Researcher: The binder covers a patch of loops and short helices on a bacterial protein, a putative enoyl-CoA hydratase 1. The target sequence is: MSQQQRVEEIRQFYESGLVSDWHTAEQENINQFGRATGDEDWLHTDPERAARESPFSGTIAFGFWTIAMLTHLSRQAAGQDYPEGAQFGINYGFDRLRMMAPVRVGKRIRCHIRLLDVTPRGDSRILVKTENTIEIEGEEKPALVAEWLVMMFYPEQTG

The starting design, a 64-residue minibinder, is: MKKEFRKELEEMSIEEIEDLLFEFSQSIRIYERYLKERFGDDKEAHAEFAKAVQEVLERKKRER

Computed backbone of the complex, before any changes:
């Protein structure tokens, strides 16, 4: 496939936008994330104390847990496969990231994805930028909006 | 004193309460500092504030 064909396949992959299934913020997963990242403050990891003392009537997810969920939610939304011809993609960073609302543990989230830009890089890579909005069920403000960069790797052209 | 903060919450919009909660969500130190500045070390007042915030917010959302 030429780089031009690869760009067109990526545009088709995101053509109508993508939406993940709902995902519940589970206390066990939040606690595991806190242990893994060394952040176990009671606001996130202590449901008994949070029920008594938190202004949220319970625990909330870490902001970084919600960011980390982009990988799972985006694969779920896309049906897991890379665009046609791609070998793999790597997390290349963000142009923008805004946290907008906390996710209360027990609430559901889902991700809405639309394509912003597709830029060929050399003969075998394509930089893909998407806008990702994580919706919180029943809330007007999203948890976050992210302009996320993924570098897609393709087989090298031989000539 | 206890009635005063509840009356203040009642006079706030949903958006103002959510903005306040968003600030608290950034760090427990922000929330704890807010409580100490407003109520000192009065643990009963801290608990009542936490309860009142959610009660008022949930009621306002039901009523809009």
């Amino acid at each position: 496939m030429s780089q031009q064909q690869r760009v067109e396949e990526i545009r088709q992959f995101y053509e109508s936008g993508l939406v993940s299934d709902w995902h519940t913020a589970e206390q066990e997963n939040i606690n595991q994330f806190g242990r893994a990242t060394g952040d176990e403050d009671w606001l996130h990891t202590d449901p008994e104390r949070a029920a008594r003392e938190s202004p949220f009537s319970g625990t909330i997810a870490f902001g970084f847990w919600t960011i980390a969920m982009l990988t799972h939610l985006s694969r779920q939304a896309a049906g897991q496969d890379y665009p046609e011809g791609a070998q793999f993609g790597i997390n290349y960073g963000f142009d923008r990231l805004r946290m907008m609302a906390p996710v209360r543990v027990g609430k559901r989230i889902r991700c809405h994805i639309r394509l912003l830009d597709v830029t060929p890089r050399g003969d075998s890579r394509i930089l893909v930028k998407t806008e990702n909005t994580i919706e919180i069920e029943g809330e007007e403000k999203p948890a976050l909006v992210a302009e996320w960069l993924v570098m897609m790797f393709y087989p090298e052209q031989t000539g | 004193m206890k009635k005063e903060f509840r009356k203040e919450l009642e006079e706030m919009s949903i958006e103002e309460i959510e903005d306040l909660l968003f600030e608290f969500s950034q760090s427990i130190r922000i929330y704890e500092r807010y409580l100490k500045e407003r109520f000192g070390d009065d643990k009963e007042a801290h608990a009542e504030f936490a309860k009142a915030v959610q009660e008022v917010l949930e009621r306002k959302k039901r009523e809009r």

How do they meet?

Modeller: The binder's second helix lies against target Pro55, Phe56 and Met99 to Pro102. Its third covers target Asp41 to Leu43, and its fourth runs past target Glu53 to Ser57. All structures and outcomes here come from computation, with no experimental measurement.

Researcher: Binder Leu21 rests on target Pro55 and Phe56, and Ile28 on target Asp41, Trp42 and Leu43. What does changing Leu21 to Val and Ile28 to Tyr do to the complex?

Modeller: It is predicted to weaken it. Val21 no longer reaches Pro55, and Tyr28 loses Trp42. New salt bridges elsewhere apparently cannot make up for the lost packing.

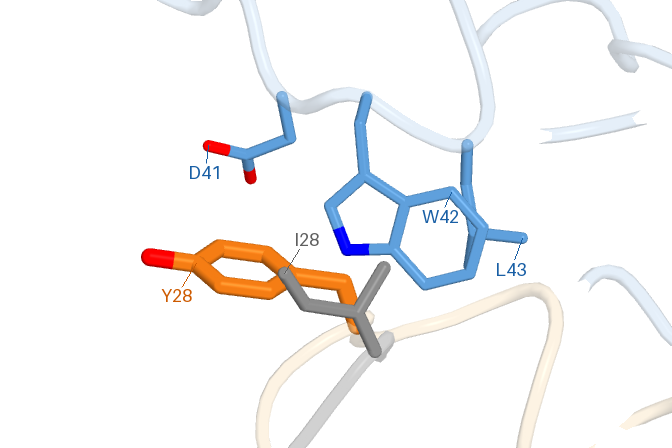
Ile28 to Tyr beside target Asp41, Trp42 and Leu43, with the old side chain gray, the new one orange and the target blue. Each close-up shows one of several predicted models, with close polar atoms joined by dashes; the text goes by what most predictions agree on, which may be fewer bonds.

Researcher: Binder Glu32 grazes target Trp42 and Arg49, while Ala50 sits against target Glu53. Could Glu32 to Asp with Ala50 to Lys cost some grip?

Modeller: Yes, the predicted grip loosens, and the binder cannot be placed reliably. Lysine may be too long for that spot, though either substitution could be responsible.

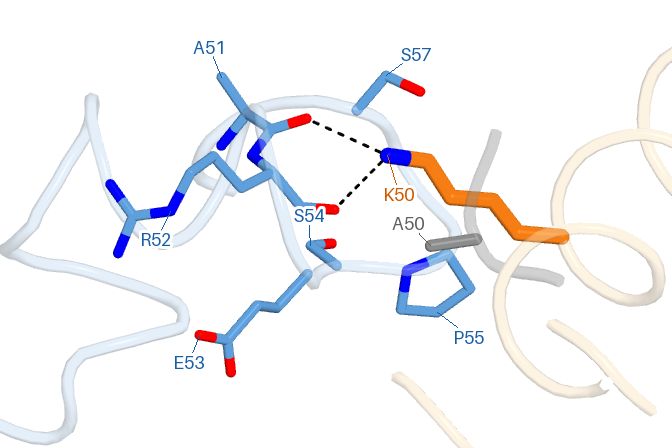
Ala50 to Lys near target Arg52, Glu53 and Pro55.

Researcher: Binder Asp19 forms a salt bridge with target Lys141, and Phe22 covers target Met99, Met100 and Ala101. Would Asp19 to Asn with Phe22 to Met mature affinity?

Modeller: No, predicted affinity stays about flat, and the starting design remains the current lead. Met22 keeps the same hydrophobic contacts. Neutral Asn19 gives up the salt bridge, but binder Glu18 takes it over, which probably cushions the loss.

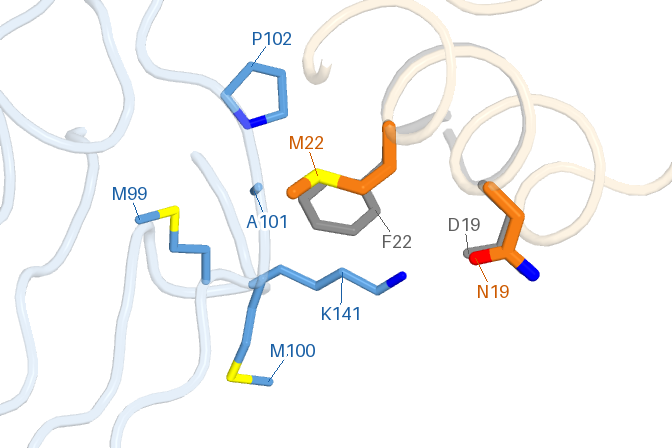
Phe22 to Met and Asp19 to Asn, with target Met99 to Pro102 and Lys141.

Researcher: What about Leu21 to Phe, over target Pro55 and Phe56, with Arg64 to Lys at the binder's tail, which skims target Glu140?

Modeller: The modelled complex weakens, and its arrangement becomes uncertain. Since the tail keeps its charge, a poorly fitting ring at position 21 is the likelier cause.

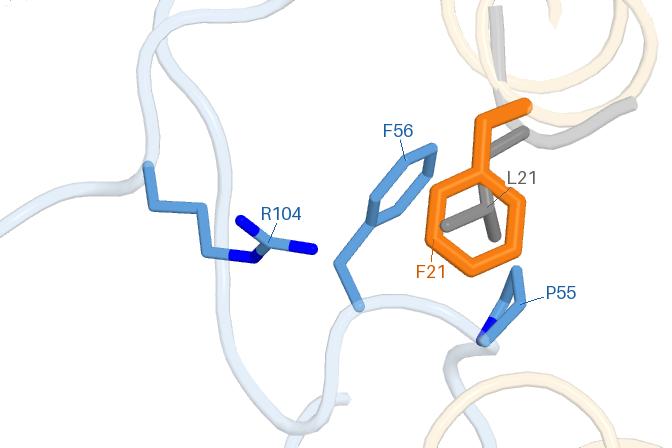
Leu21 to Phe beside target Pro55, Phe56 and Arg104.

Researcher: Could Glu32 to Met alone loosen the grip, given the glutamate's light contact with target Trp42 and Arg49?

Modeller: No, the predicted grip stays much as before, and the substitution is not kept. Met32 only brushes Trp42, suggesting that this position contributes little in the current lead.

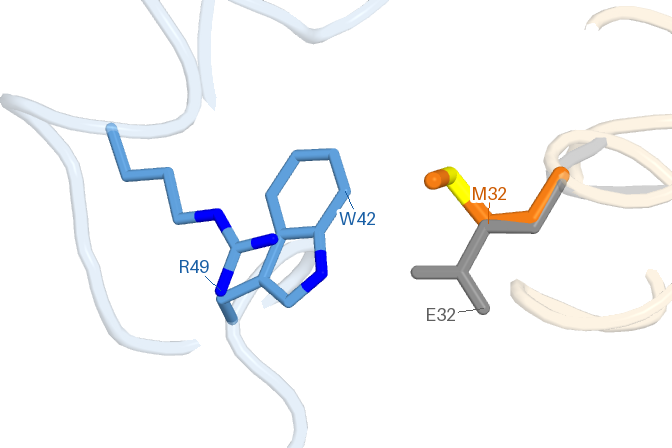
Glu32 to Met near target Trp42 and Arg49.

Researcher: Would Leu21 to Gln, at target Pro55 and Phe56, with Ala50 to Met, at target Glu53, improve affinity?

Modeller: No, predicted affinity erodes sharply, leaving no dependable binding position. Glutamine puts a polar amide against hydrophobic rings, and methionine adds bulk where there was only a methyl group. Both could hurt.

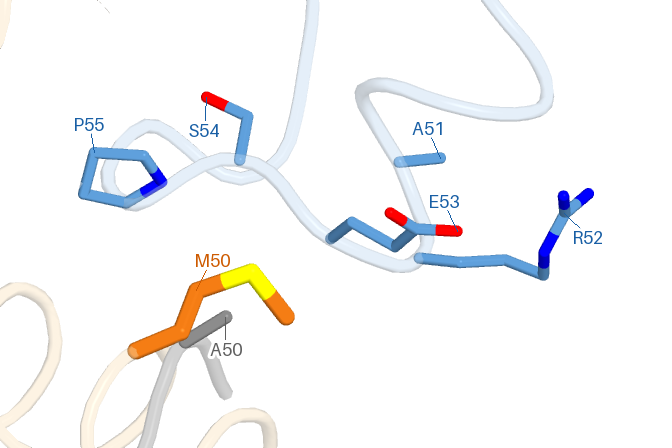
Ala50 to Met beside target Arg52, Glu53 and Pro55.

Researcher: This step combines Asp19 to Gln, Phe22 to Ser, Ile28 to Glu and Arg64 to Tyr. The old residues meet target Lys141, Met99 to Ala101, Asp41 to Leu43 and, faintly, Glu140, respectively. What happens?

Modeller: Predicted binding weakens, and the docking is unclear. Serine removes a large hydrophobic surface, while Glu28 would bring negative charge near target Asp41. Both are plausible causes, but neither is isolated.

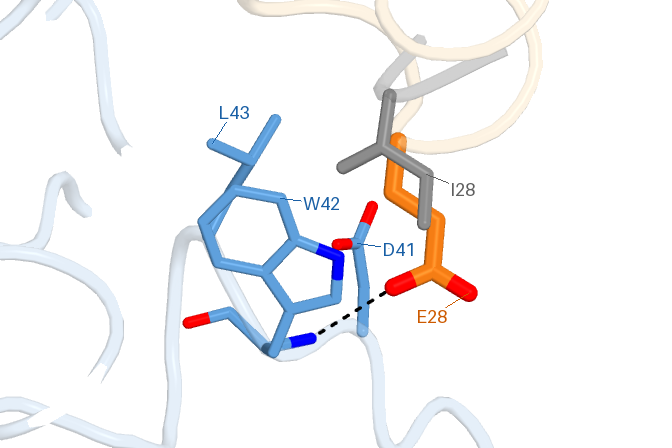
Ile28 to Glu beside target Asp41, Trp42 and Leu43.

Researcher: Binder Phe24 leans on target Pro55, and Ala50 on target Glu53. Could Phe24 to Trp with Ala50 to Glu cost grip?

Modeller: Yes, the computed grip loosens, and the model settles on no clear placement. Both side chains grow, so crowding is possible, as is repulsion between Glu50 and target Glu53.

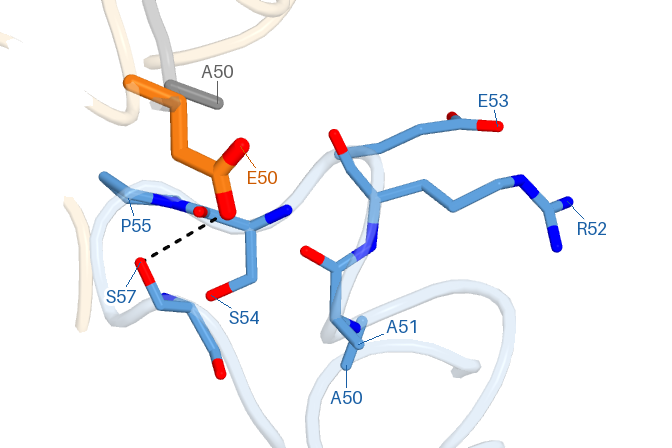
Ala50 to Glu near target Glu53, Ser54 and Pro55.

Researcher: Would Ala50 to Tyr by itself, again at target Glu53, count as affinity-maturing?

Modeller: No, predicted affinity falls steeply, with no trustworthy arrangement of the complex. Every larger residue tried here, whether charged, hydrophobic or aromatic, accompanies a loss. This isolated case strengthens the inference that position 50 has little room.

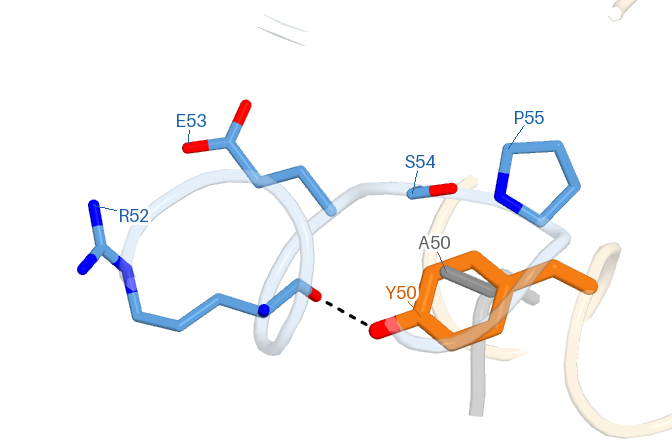
Ala50 to Tyr beside target Arg52 to Pro55.

Researcher: Binder Gln54 touches target Pro55 to Ser57 and hydrogen-bonds to the Pro55 backbone and Arg104. Leu21 and Phe24 also meet Pro55, while Phe22 covers Met99 to Ala101. What do Leu21 to Ile, Phe22 to Leu, Phe24 to Val and Gln54 to Val do together?

Modeller: They greatly weaken the predicted complex and leave its geometry in doubt. Shorter side chains probably lose packing, and isoleucine and valine, which branch near the backbone, suit helices less well.

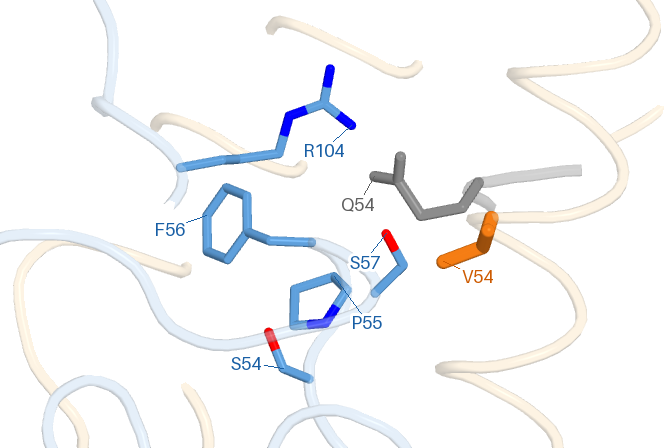
Gln54 to Val near target Pro55, Phe56, Ser57 and Arg104.

Researcher: Binder Ala47, on the fourth helix, just reaches target Arg52. Could Ala47 to Ile cost grip?

Modeller: No, the predicted grip tightens, and this becomes the current lead. Ile47 lightly touches both Arg52 and Glu53, perhaps covering their nonpolar stems. The contacts don't fully explain the gain, since binder Tyr31 and Gln54 lose hydrogen bonds to the target's Glu53 backbone and Arg104, respectively.

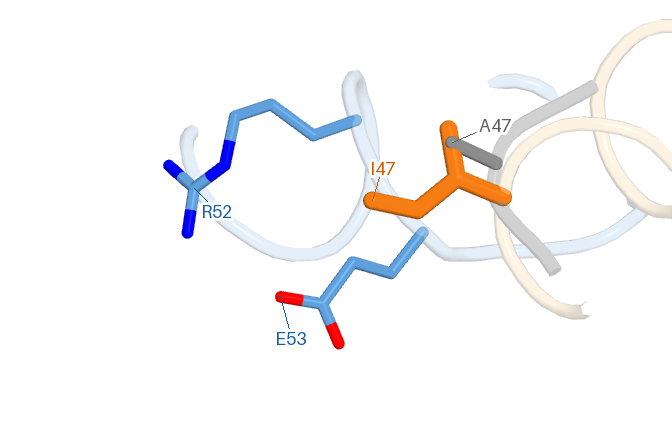
Ala47 to Ile beside target Arg52 and Glu53.

Researcher: Would Ile28 to Ser, at target Asp41 to Leu43, mature affinity when paired with Arg38 to Gln, where the arginine has no lasting target contact?

Modeller: Yes, predicted affinity improves, and both join Ile47 in the current lead. Ser28 hydrogen-bonds to Asp41 through both side chain and backbone while still touching Trp42 and Leu43. Binder Tyr31 now meets Trp42, and Glu32 gains a hydrogen bond to Trp42 and a salt bridge to Arg49. A small polar residue may let this helix settle closer, although Gln38, still away from the target, could contribute.

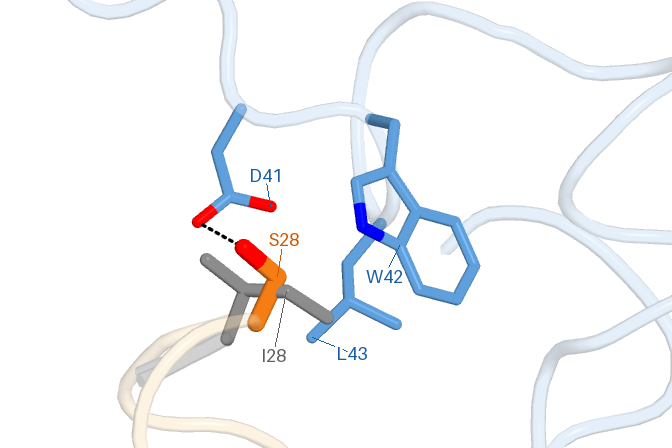
Ile28 to Ser beside target Asp41, Trp42 and Leu43.

Researcher: Binder Tyr31 now lies against target Trp42 and Pro55. What does Tyr31 to Leu do?

Modeller: It weakens the modelled complex. Leu31 keeps both partners, but binder Phe24 loses Pro55, so the smaller side chain may disturb neighbouring packing in this design.

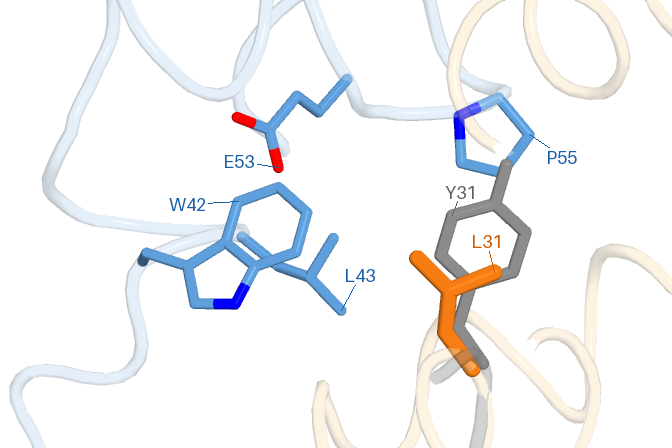
Tyr31 to Leu among target Trp42, Leu43, Glu53 and Pro55.

Researcher: Binder Val53 makes only glancing contact with target Pro55. Could Val53 to Phe loosen the grip?

Modeller: Yes, it is predicted to. The ring touches Pro55 just as faintly, while binder Tyr31 and Ala50 regain contact with target Glu53. These contacts don't account for the decline.

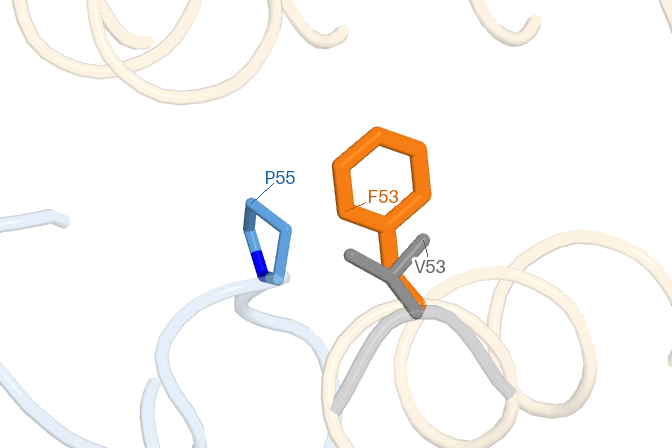
Val53 to Phe near target Pro55.

Researcher: Binder Ser28 bonds to target Asp41, Ile47 brushes target Arg52, and first-helix Lys3 and Glu11 make no steady contact. Would Lys3 to Glu, Glu11 to Lys, Ser28 to Val and Ile47 to Ala mature affinity?

Modeller: No, predicted affinity erodes. Val28 keeps the packing but loses the hydrogen bonds, and binder Glu32 loses target Arg49, although binder Arg29 gains a salt bridge to Asp41. This fits a preference for serine, but undoing Ile47 may matter too.

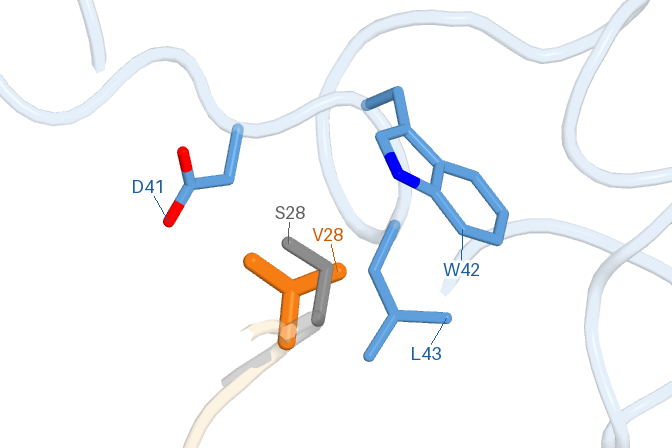
Ser28 to Val beside target Asp41, Trp42 and Leu43.

Researcher: Binder Leu21 and Phe24 share target Pro55, with Leu21 also on Phe56. What do Leu21 to Tyr and Phe24 to Thr do?

Modeller: Predicted binding becomes much weaker. Tyr21 keeps both partners, but Thr24 falls out of contact, and binder Ser25 loses target Pro102. Uncovering part of Pro55 is a plausible cause.

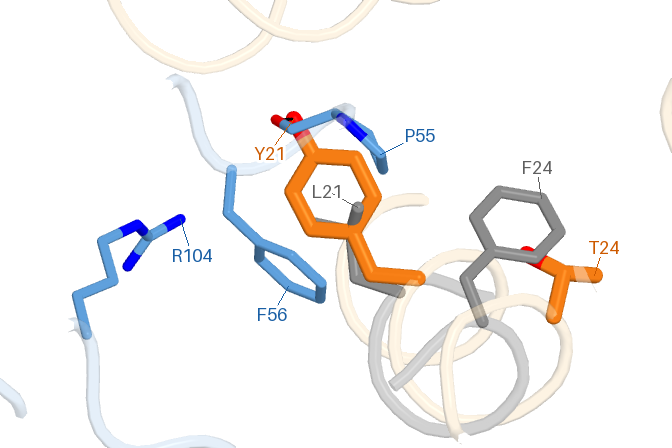
Leu21 to Tyr and Phe24 to Thr, with target Pro55, Phe56 and Arg104.

Researcher: Could Arg64 to His cost grip, given the arginine's slight contact with target Glu140?

Modeller: No, the computed grip holds about level, and the current lead stands. His64 has no persistent contact, so the tail appears to contribute little.

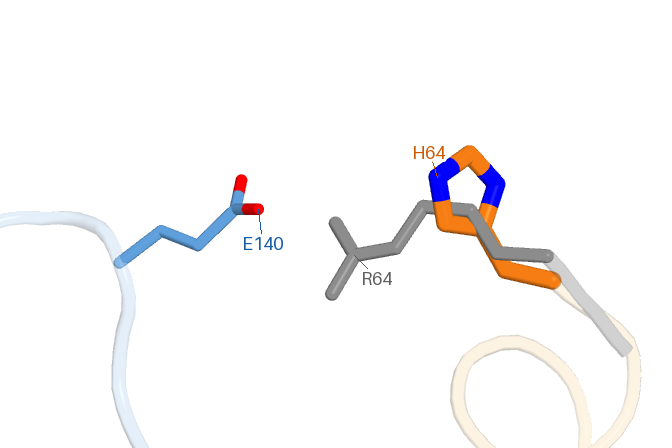
Arg64 to His near target Glu140.

Researcher: Binder Tyr31 meets target Trp42 and Pro55. Gln54 touches target Pro55 to Ser57, hydrogen-bonding to the Pro55 backbone, while Phe5 and Glu48 have no steady partners. Would Phe5 to Lys, Tyr31 to Leu, Glu48 to Lys and Gln54 to Met mature affinity?

Modeller: Yes, predicted affinity rises, and all four enter the current lead. Met54 contacts only Phe56, a ring that suits its flexible, hydrophobic side chain. Leu31 keeps its partners, and the lysines stay clear of the target. Binder Ile47 settles on Glu53, Ala50 meets Pro55, and Glu18 replaces Asp19 at Lys141. The fourth helix may be seated better, but no single substitution earns the credit, and Leu31 alone was unfavorable.

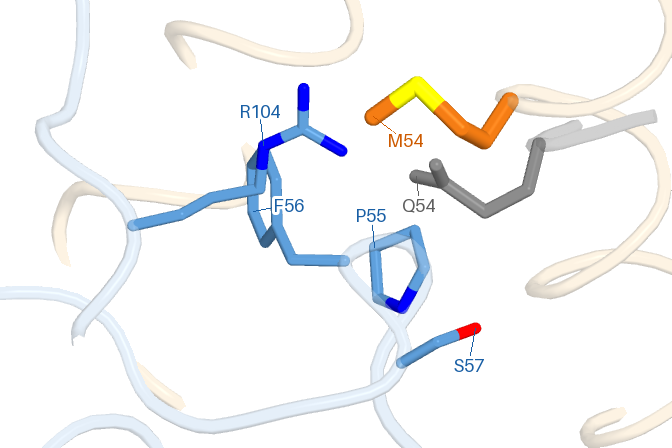
Gln54 to Met beside target Pro55, Phe56, Ser57 and Arg104.

Researcher: Binder Phe22 covers target Met99 to Ala101, Phe24 meets Pro55, and Ser25 touches Phe56 and Pro102. Binder Lys51 hydrogen-bonds to target Ser57 and the Ala51 backbone. What do Phe22 to Val, Phe24 to Pro, Ser25 to Phe and Lys51 to Thr do?

Modeller: They weaken the predicted complex greatly. Val22 keeps only Met100, Pro24 loses contact, and Phe25 trades Pro102 for Pro55. Thr51 touches Glu53 but loses both hydrogen bonds. Proline probably also distorts the second helix.

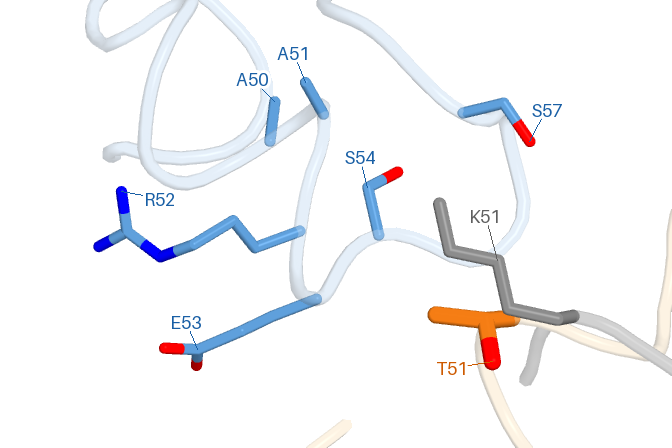
Lys51 to Thr near target Ala51, Glu53 and Ser57.

Researcher: Which design comes out best overall?

Modeller: The one carrying Phe5 to Lys, Ile28 to Ser, Tyr31 to Leu, Arg38 to Gln, Ala47 to Ile, Glu48 to Lys and Gln54 to Met. It is predicted to bind far better than the start, with a confidently modelled interface. Its sequence is: MKKEKRKELEEMSIEEIEDLLFEFSQSSRILERYLKEQFGDDKEAHIKFAKAVMEVLERKKRER

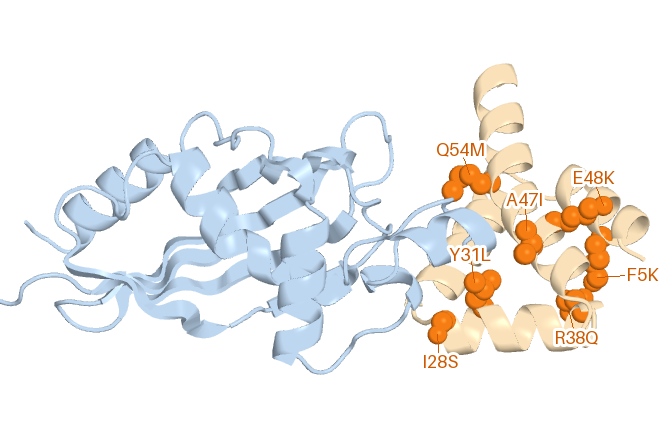
The final complex, with the target pale blue, the binder pale orange and side chains that differ from the start as orange spheres.

Researcher: What does this target want from a binder?

Modeller: The predictions favor hydrophobic cover for target Pro55 and Phe56, supplied by binder Leu21, Phe24, Leu31 and Met54, the last two supported only in combination. Position 22 suits a sizeable hydrophobic residue, such as phenylalanine or methionine, against target Met99 to Ala101. At position 28 they favor a small hydrogen-bonding residue facing target Asp41, and at 47 isoleucine beside target Glu53.

Around the rim, binder Glu18, Glu32, Glu58 and Arg64 pair with target Lys141, Arg49, Arg104 and Glu140, respectively, and Lys51 supplies hydrogen bonds, though some of these charges appear replaceable. The predictions argue most clearly against enlarging Ala50. They also disfavor phenylalanine at 53 and, on evidence from combined substitutions, replacing Leu21, shrinking Phe22 or Phe24 to small residues, or putting proline into the second helix.